# Side-chain preferences of a minibinder for a Nocardia DUF4254 protein

The target was a DUF4254 domain-containing protein from Nocardia, possibly a single domain of the full protein. The site was largely helical, with a long hydrophobic stretch bordered by charged residues. The starting design, an 85-residue minibinder with three helices, met it mainly through helices 1 and 3.

Target sequence: MLWFGHDLAVLHEKRLVGRGGTGPDTDPTSIVENKRRRIELVMAIDDWIVRNLPQHRLGATLHTETVGSVIDRLAEASVRAHHALMTLDANNEMLHSAWHHLAELSDAYDDLVRDVLAGRRRLPAW

Starting binder sequence: SISKEQKEEFIEEMEELIEYKYALIFAAVIANSGDEEALEEYLEENGLDIENPADFLKQIEDFRKDFREMYKRFEEAAEEAEEEN

All structures, and the effect of every edit, were computed rather than measured. In each round, a script edited the best binder so far, called the baseline, and the variant was compared with it.

## The hydrophobic face and the charged patch

Round 1 put aspartate in place of binder Ala28, which had rested against target Val113 and Leu117. In this variant, the predicted bond with the target was far weaker than in the baseline. No reliable binding arrangement emerged, probably because a carboxylate is costly to bury against hydrocarbon side chains.

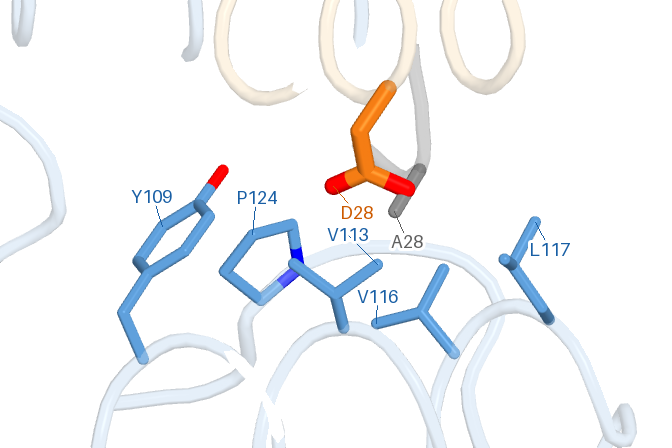
Aspartate in place of binder Ala28 near target Val113, Val116 and Leu117, with the old side chain gray, the new one orange and target residues blue. Here and below, any dashes link polar atoms that lie close in one sampled model; the text follows the consensus of the predictions, so the two can differ.

Round 2 put phenylalanine in place of Met14, methionine in place of Ile30, aspartate in place of Ala38 and glutamate in place of Arg64. Met14 had touched target His82, Trp99 and Leu102, Ile30 and marginally Ala38 had met target Leu53, and Arg64 had formed salt bridges with target Asp107 and Asp111. Relative to the baseline, the variant was expected to bind much worse. Phe14 and Met30 widened their contacts, but Glu64, although paired with target Arg114, sat near target Asp110. Charge repulsion may have contributed.

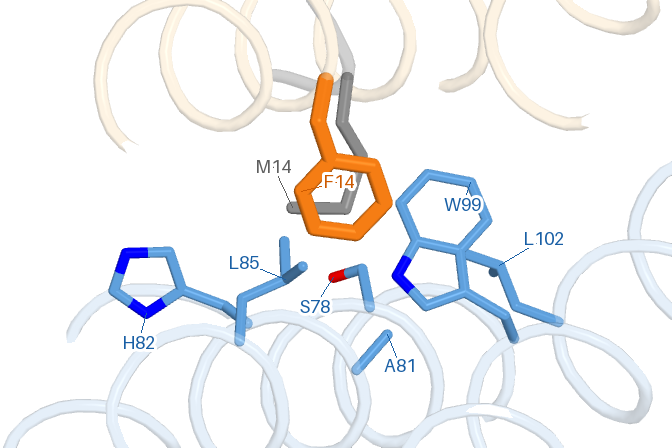
Phenylalanine in place of binder Met14, with target Ser78, Ala81, His82, Leu85, Trp99 and Leu102.

Round 3 put isoleucine in place of Ala28 and Tyr71, and lysine in place of Arg64 and Arg68. Tyr71 had lain against target Trp99 and His100, and both arginines had paired with target Asp107. The variant roughly kept its predicted affinity and was not adopted. Ile28 retained target Leu117 and Ile71 retained target Trp99, while neither lysine formed a salt bridge. Preserving hydrophobicity and positive charge may have been enough.

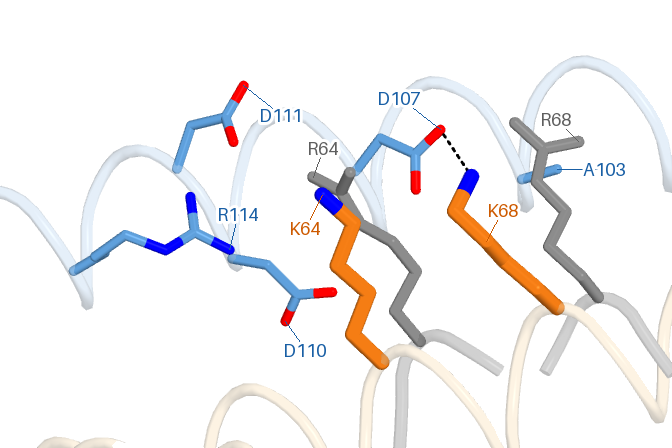
Lysine in place of binder Arg64 and Arg68, with target Asp107, Asp110, Asp111 and Arg114.

Round 4 put arginine in place of Ile25, methionine in place of Val29, leucine in place of Asn46 and phenylalanine in place of Ile60. On the target, Ile25 had touched Ile71, Val29 had met Ile49 and Val67, Asn46 had grazed Leu2, and Ile60 had contacted Asp110, Val113 and Arg114. With these edits, the modelled complex was much weaker, with no dependable arrangement. Burying a charge at position 25 was a plausible cause, though not an isolated one.

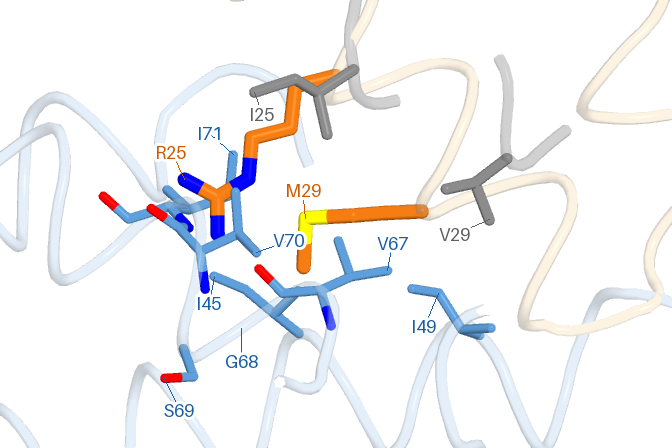
Arginine and methionine in place of binder Ile25 and Val29, laid onto the earlier pose near target Ile49, Val67 and Ile71.

Round 5 put asparagine in place of Arg64, the binder's partner for target Asp107 and Asp111. The computed verdict was detrimental. Asn64 formed a hydrogen bond to target Asp110 but no salt bridge. Because lysine had been tolerated without salt bridges in round 3, positive charge near this acidic cluster probably mattered more than any particular pairing.

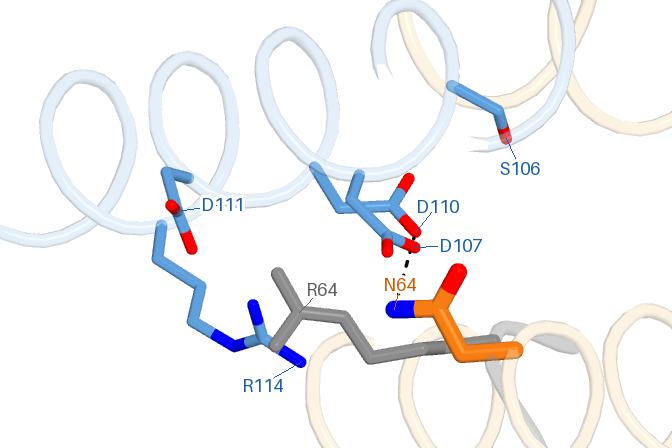
Asparagine in place of binder Arg64, with target Asp107, Asp110, Asp111 and Arg114.

## The surroundings of target Trp48 and Arg114

Round 6 put leucine in place of Ala38, a helix 2 residue that had only brushed target Leu53. This edit was predicted to make the binder bind better, and it was carried forward in the new baseline. Leu38 settled against target Trp48. The longer nonpolar side chain probably covered aromatic surface beyond alanine's reach, whereas the aspartate of round 2 had made no lasting contact.

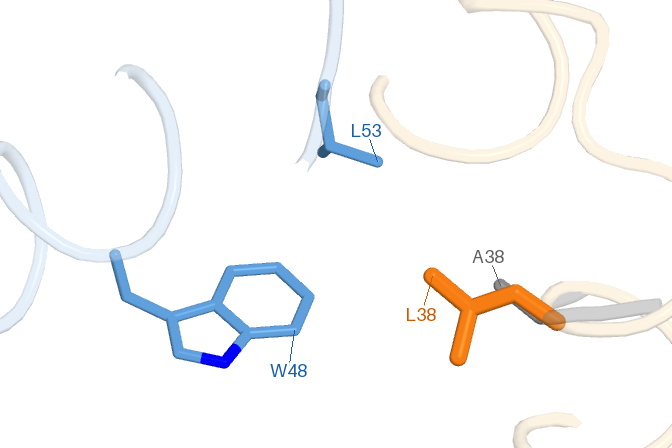
Leucine in place of binder Ala38, with target Trp48 and Leu53.

Round 7 put threonine in place of Glu61, which had formed a salt bridge with target Arg114. The modelled bond with the target was far weaker than in the baseline. Thr61 still hydrogen-bonded to that arginine, suggesting that a short, neutral side chain could not substitute for the charge pair.

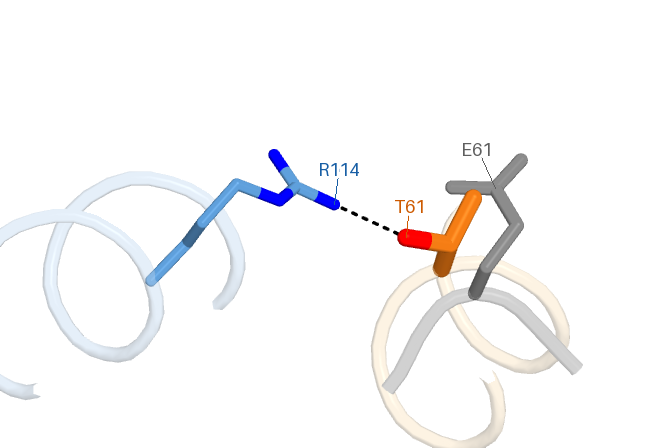
Threonine in place of binder Glu61, with target Arg114.

Round 8 put tyrosine in place of Phe26, which had nestled among target Ile45, Ile49, Val67 and Ile71. Relative to the baseline, the variant was expected to bind much worse. The binder shifted, and Tyr26 lay against target Phe4 instead. The aliphatic pocket probably offered the added hydroxyl neither room nor a hydrogen-bonding partner.

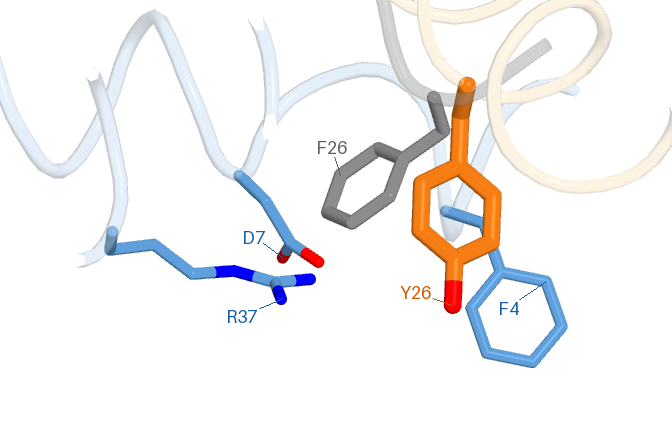
Tyrosine in place of binder Phe26, with the old binder laid onto the new pose near target Phe4, Asp7 and Arg37.

Round 9 put alanine in place of Ser33, which had touched target Leu53. The variant lost much of its predicted affinity, and no convincing complex formed. Serine's modest contact did not explain so large an effect.

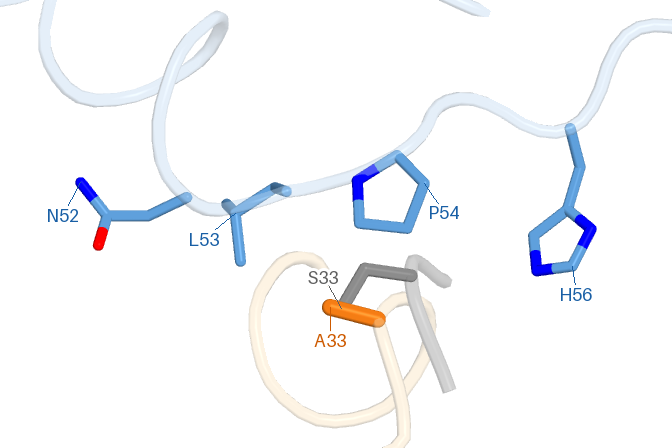
Alanine in place of binder Ser33, laid onto the earlier pose near target Asn52, Leu53, Pro54 and His56.

Round 10 put phenylalanine in place of Leu24, tryptophan in place of Leu38, tyrosine in place of Phe56 and isoleucine in place of Glu61. The old residues had, respectively, grazed target Val113, covered Trp48, touched Leu117 and paired with Arg114. When these edits were introduced, the computed complex was much weaker. The new aromatic residues all contacted the target, with Trp38 also reaching its Asn52, but Ile61 made no stable contact. Losing the salt bridge may have been enough, as round 7 suggested.

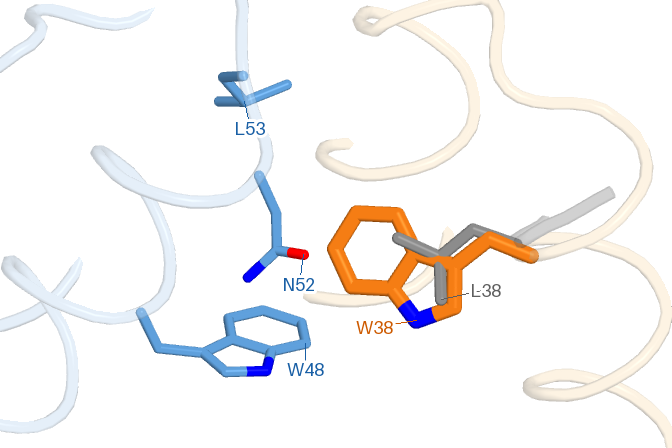
Tryptophan in place of binder Leu38, with target Trp48, Asn52 and Leu53.

## The surfaces around target Trp3 and Trp99

Round 11 put aspartate in place of Glu19, alanine in place of Phe56, leucine in place of Phe67 and glutamine in place of Glu82. On the target, Glu19 had touched Trp3, Phe56 had met Leu117, Phe67 had spanned Leu102, Ala103 and Ser106, and Glu82 had contacted Asn91 and hydrogen-bonded to His96. The prediction judged the combination detrimental. Leu67 kept only target Ala103, and the other new residues scarcely reached the target. Thinner packing across these sites was the likely cost.

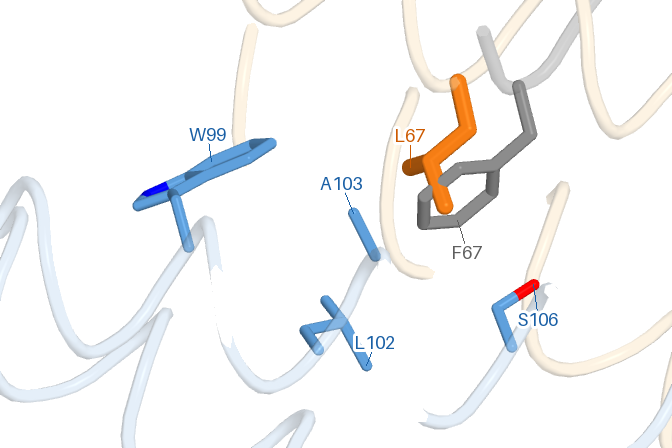
Leucine in place of binder Phe67, with target Trp99, Leu102, Ala103 and Ser106.

Round 12 put histidine in place of Ile18 and Glu19, and leucine in place of Tyr42 and Asn46. Ile18 had touched target Ser78, Tyr42 had met target Leu2, and Glu19 and Asn46 had contacted target Trp3, the asparagine through a hydrogen bond. These edits were predicted to make binding far worse. No trustworthy arrangement remained. A polar ring may have fitted poorly at position 18, but the effects could not be separated.

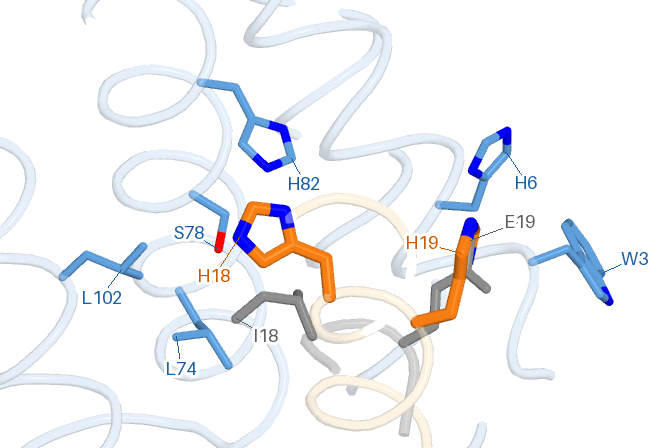
Histidine in place of binder Ile18 and Glu19, with target Trp3, His6, Leu74, Ser78 and His82.

Round 13 put aspartate in place of Phe10, which had only skimmed target Leu85 and Trp99. The predicted bond was weaker than in the baseline. Asp10 made no persistent contact, and binder Ile2 left target Ala90. Phenylalanine may have supported the binder's own packing, since its direct contacts explained little.

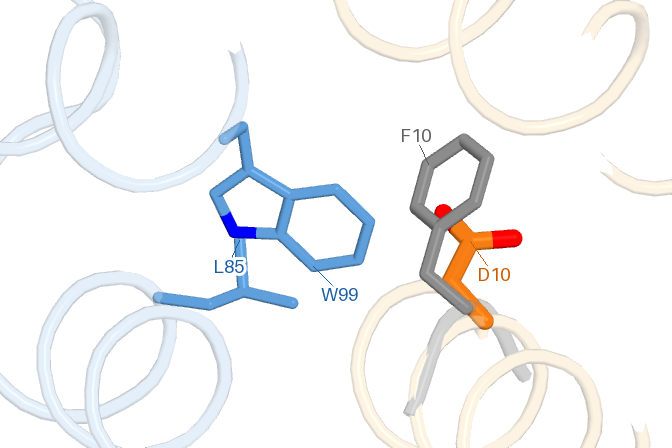
Aspartate in place of binder Phe10, with target Leu85 and Trp99.

## Contacts along binder helix 1

Round 14 put leucine in place of Lys21, phenylalanine in place of Tyr22 and Ile60, and isoleucine in place of Val29. Lys21 had hydrogen-bonded to target Ser106 and paired with target Asp110, while Tyr22 had hydrogen-bonded to the backbone of target Ala75. Val29 had touched target Val67, and Ile60 had met target Val113 and Arg114. Relative to the baseline, the variant was expected to bind much worse. Leu21 and Phe22 preserved the packing but none of the polar bonds, a plausible reason for the decline. Ile29 additionally reached target Trp126, and Phe60 traded target Arg114 for Asp110.

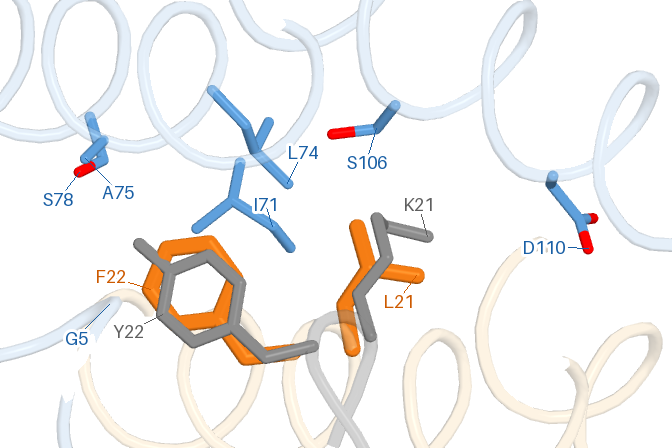
Phenylalanine and leucine in place of binder Tyr22 and Lys21, with target Leu74, Ala75, Ser106 and Asp110.

Round 15 put methionine in place of Ile2, arginine in place of Lys7, threonine in place of Ala28 and asparagine in place of Met70. The old residues had, respectively, touched target Ala90, hydrogen-bonded to the backbone of Leu85, met Leu117 and lain against Trp99. The variant suffered a large loss of modelled affinity. Met2 kept its contact and Arg7 added a hydrogen bond to the backbone of target Leu88. However, Thr28 brought a hydroxyl among target Val113, Val116 and Leu117, and Asn70 hardly reached target Trp99. Polarity at these hydrophobic sites may have been responsible.

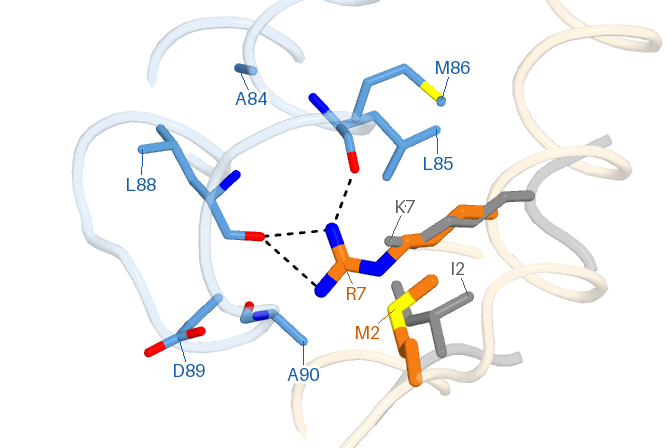
Arginine and methionine in place of binder Lys7 and Ile2, with target Leu85, Met86, Leu88 and Ala90.

Round 16 put aspartate in place of Glu15, isoleucine in place of Phe26, tryptophan in place of Glu61 and glutamate in place of Ala78. Glu15 had hydrogen-bonded to target His82, Phe26 had filled the aliphatic pocket, Glu61 had paired with target Arg114, and Ala78 had grazed target Ala90 and His96. With these edits, the computed complex was weaker. Asp15 kept its hydrogen bond and Glu78 touched target Ala90, but Ile26 largely vacated the pocket and Trp61 met the arginine without a salt bridge. Either loss could have contributed.

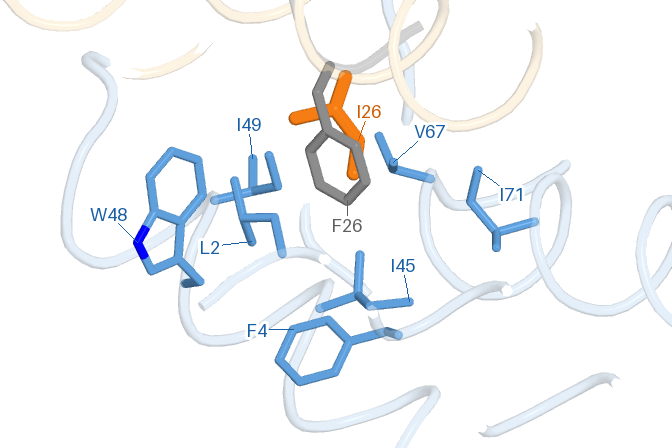
Isoleucine in place of binder Phe26, with target Ile45, Trp48, Ile49, Val67 and Ile71.

Round 17 put valine in place of Ile18, glutamate in place of Asp35, glutamine in place of Glu40 and threonine in place of Ala78. Ile18 had touched target Ser78, Ala78 had grazed target Ala90 and His96, and the acidic residues had lacked stable contacts. The computed verdict was beneficial, and the variant became the baseline. On the target, Val18 met Leu74 and Ser78, Glu35 reached Leu53 and Pro54, and Thr78 rested on His96. Gln40 remained unengaged. Small improvements in fit may have added up, but no single edit could be credited.

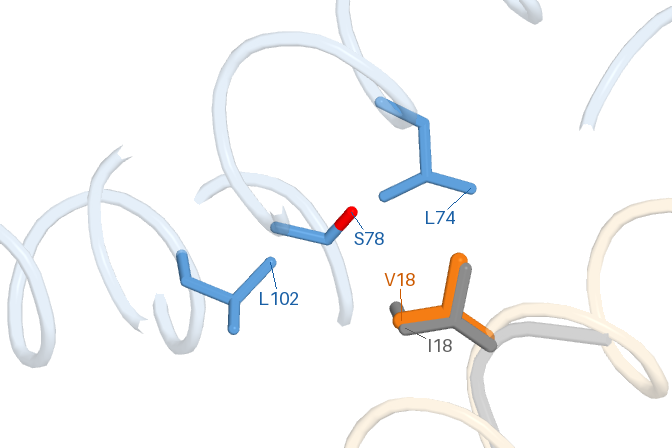
Valine in place of binder Ile18, with target Leu74, Ser78 and Leu102.

## The overall interface

The best design carried Leu38 from round 6 and Val18, Glu35, Gln40 and Thr78 from round 17. It was predicted to bind better than the starting design, through a confidently modelled interface.

Final binder sequence: SISKEQKEEFIEEMEELVEYKYALIFAAVIANSGEEELLQEYLEENGLDIENPADFLKQIEDFRKDFREMYKRFEEATEEAEEEN

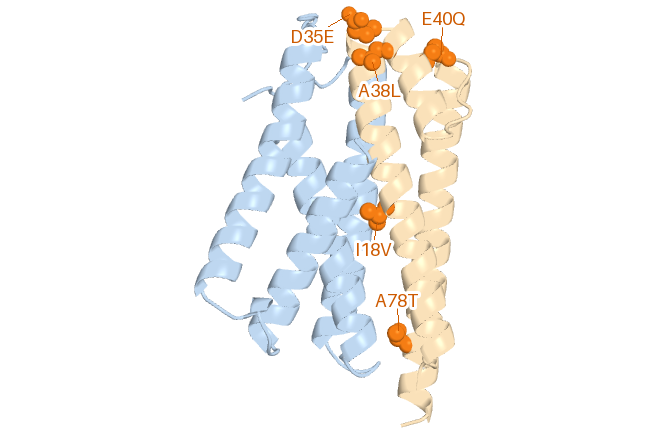
The final complex, with the target pale blue, the binder pale orange and side chains that differ from the start as orange spheres.

The predictions favored a hydrophobic face with matched charges alongside it. Single edits supported binder Phe26 in the pocket around target Ile45, Val67 and Ile71, leucine at position 38 against target Trp48, glutamate at 61 opposite target Arg114, and a positive side chain at 64 near target Asp107, Asp110 and Asp111. They also favored keeping binder Phe10 and Ser33, for reasons the contacts left unclear.

Combined edits gave weaker support for binder Lys21 and Tyr22 with their polar groups, small branched residues at 18 and 25, and substantial hydrophobic residues at 56, 67 and 70. The predictions disfavored charge or polarity at binder position 28, a hydroxyl or smaller side chain at 26, and removal of the charges at 61 and 64. Added bulk did not appear to compensate for lost charge pairs.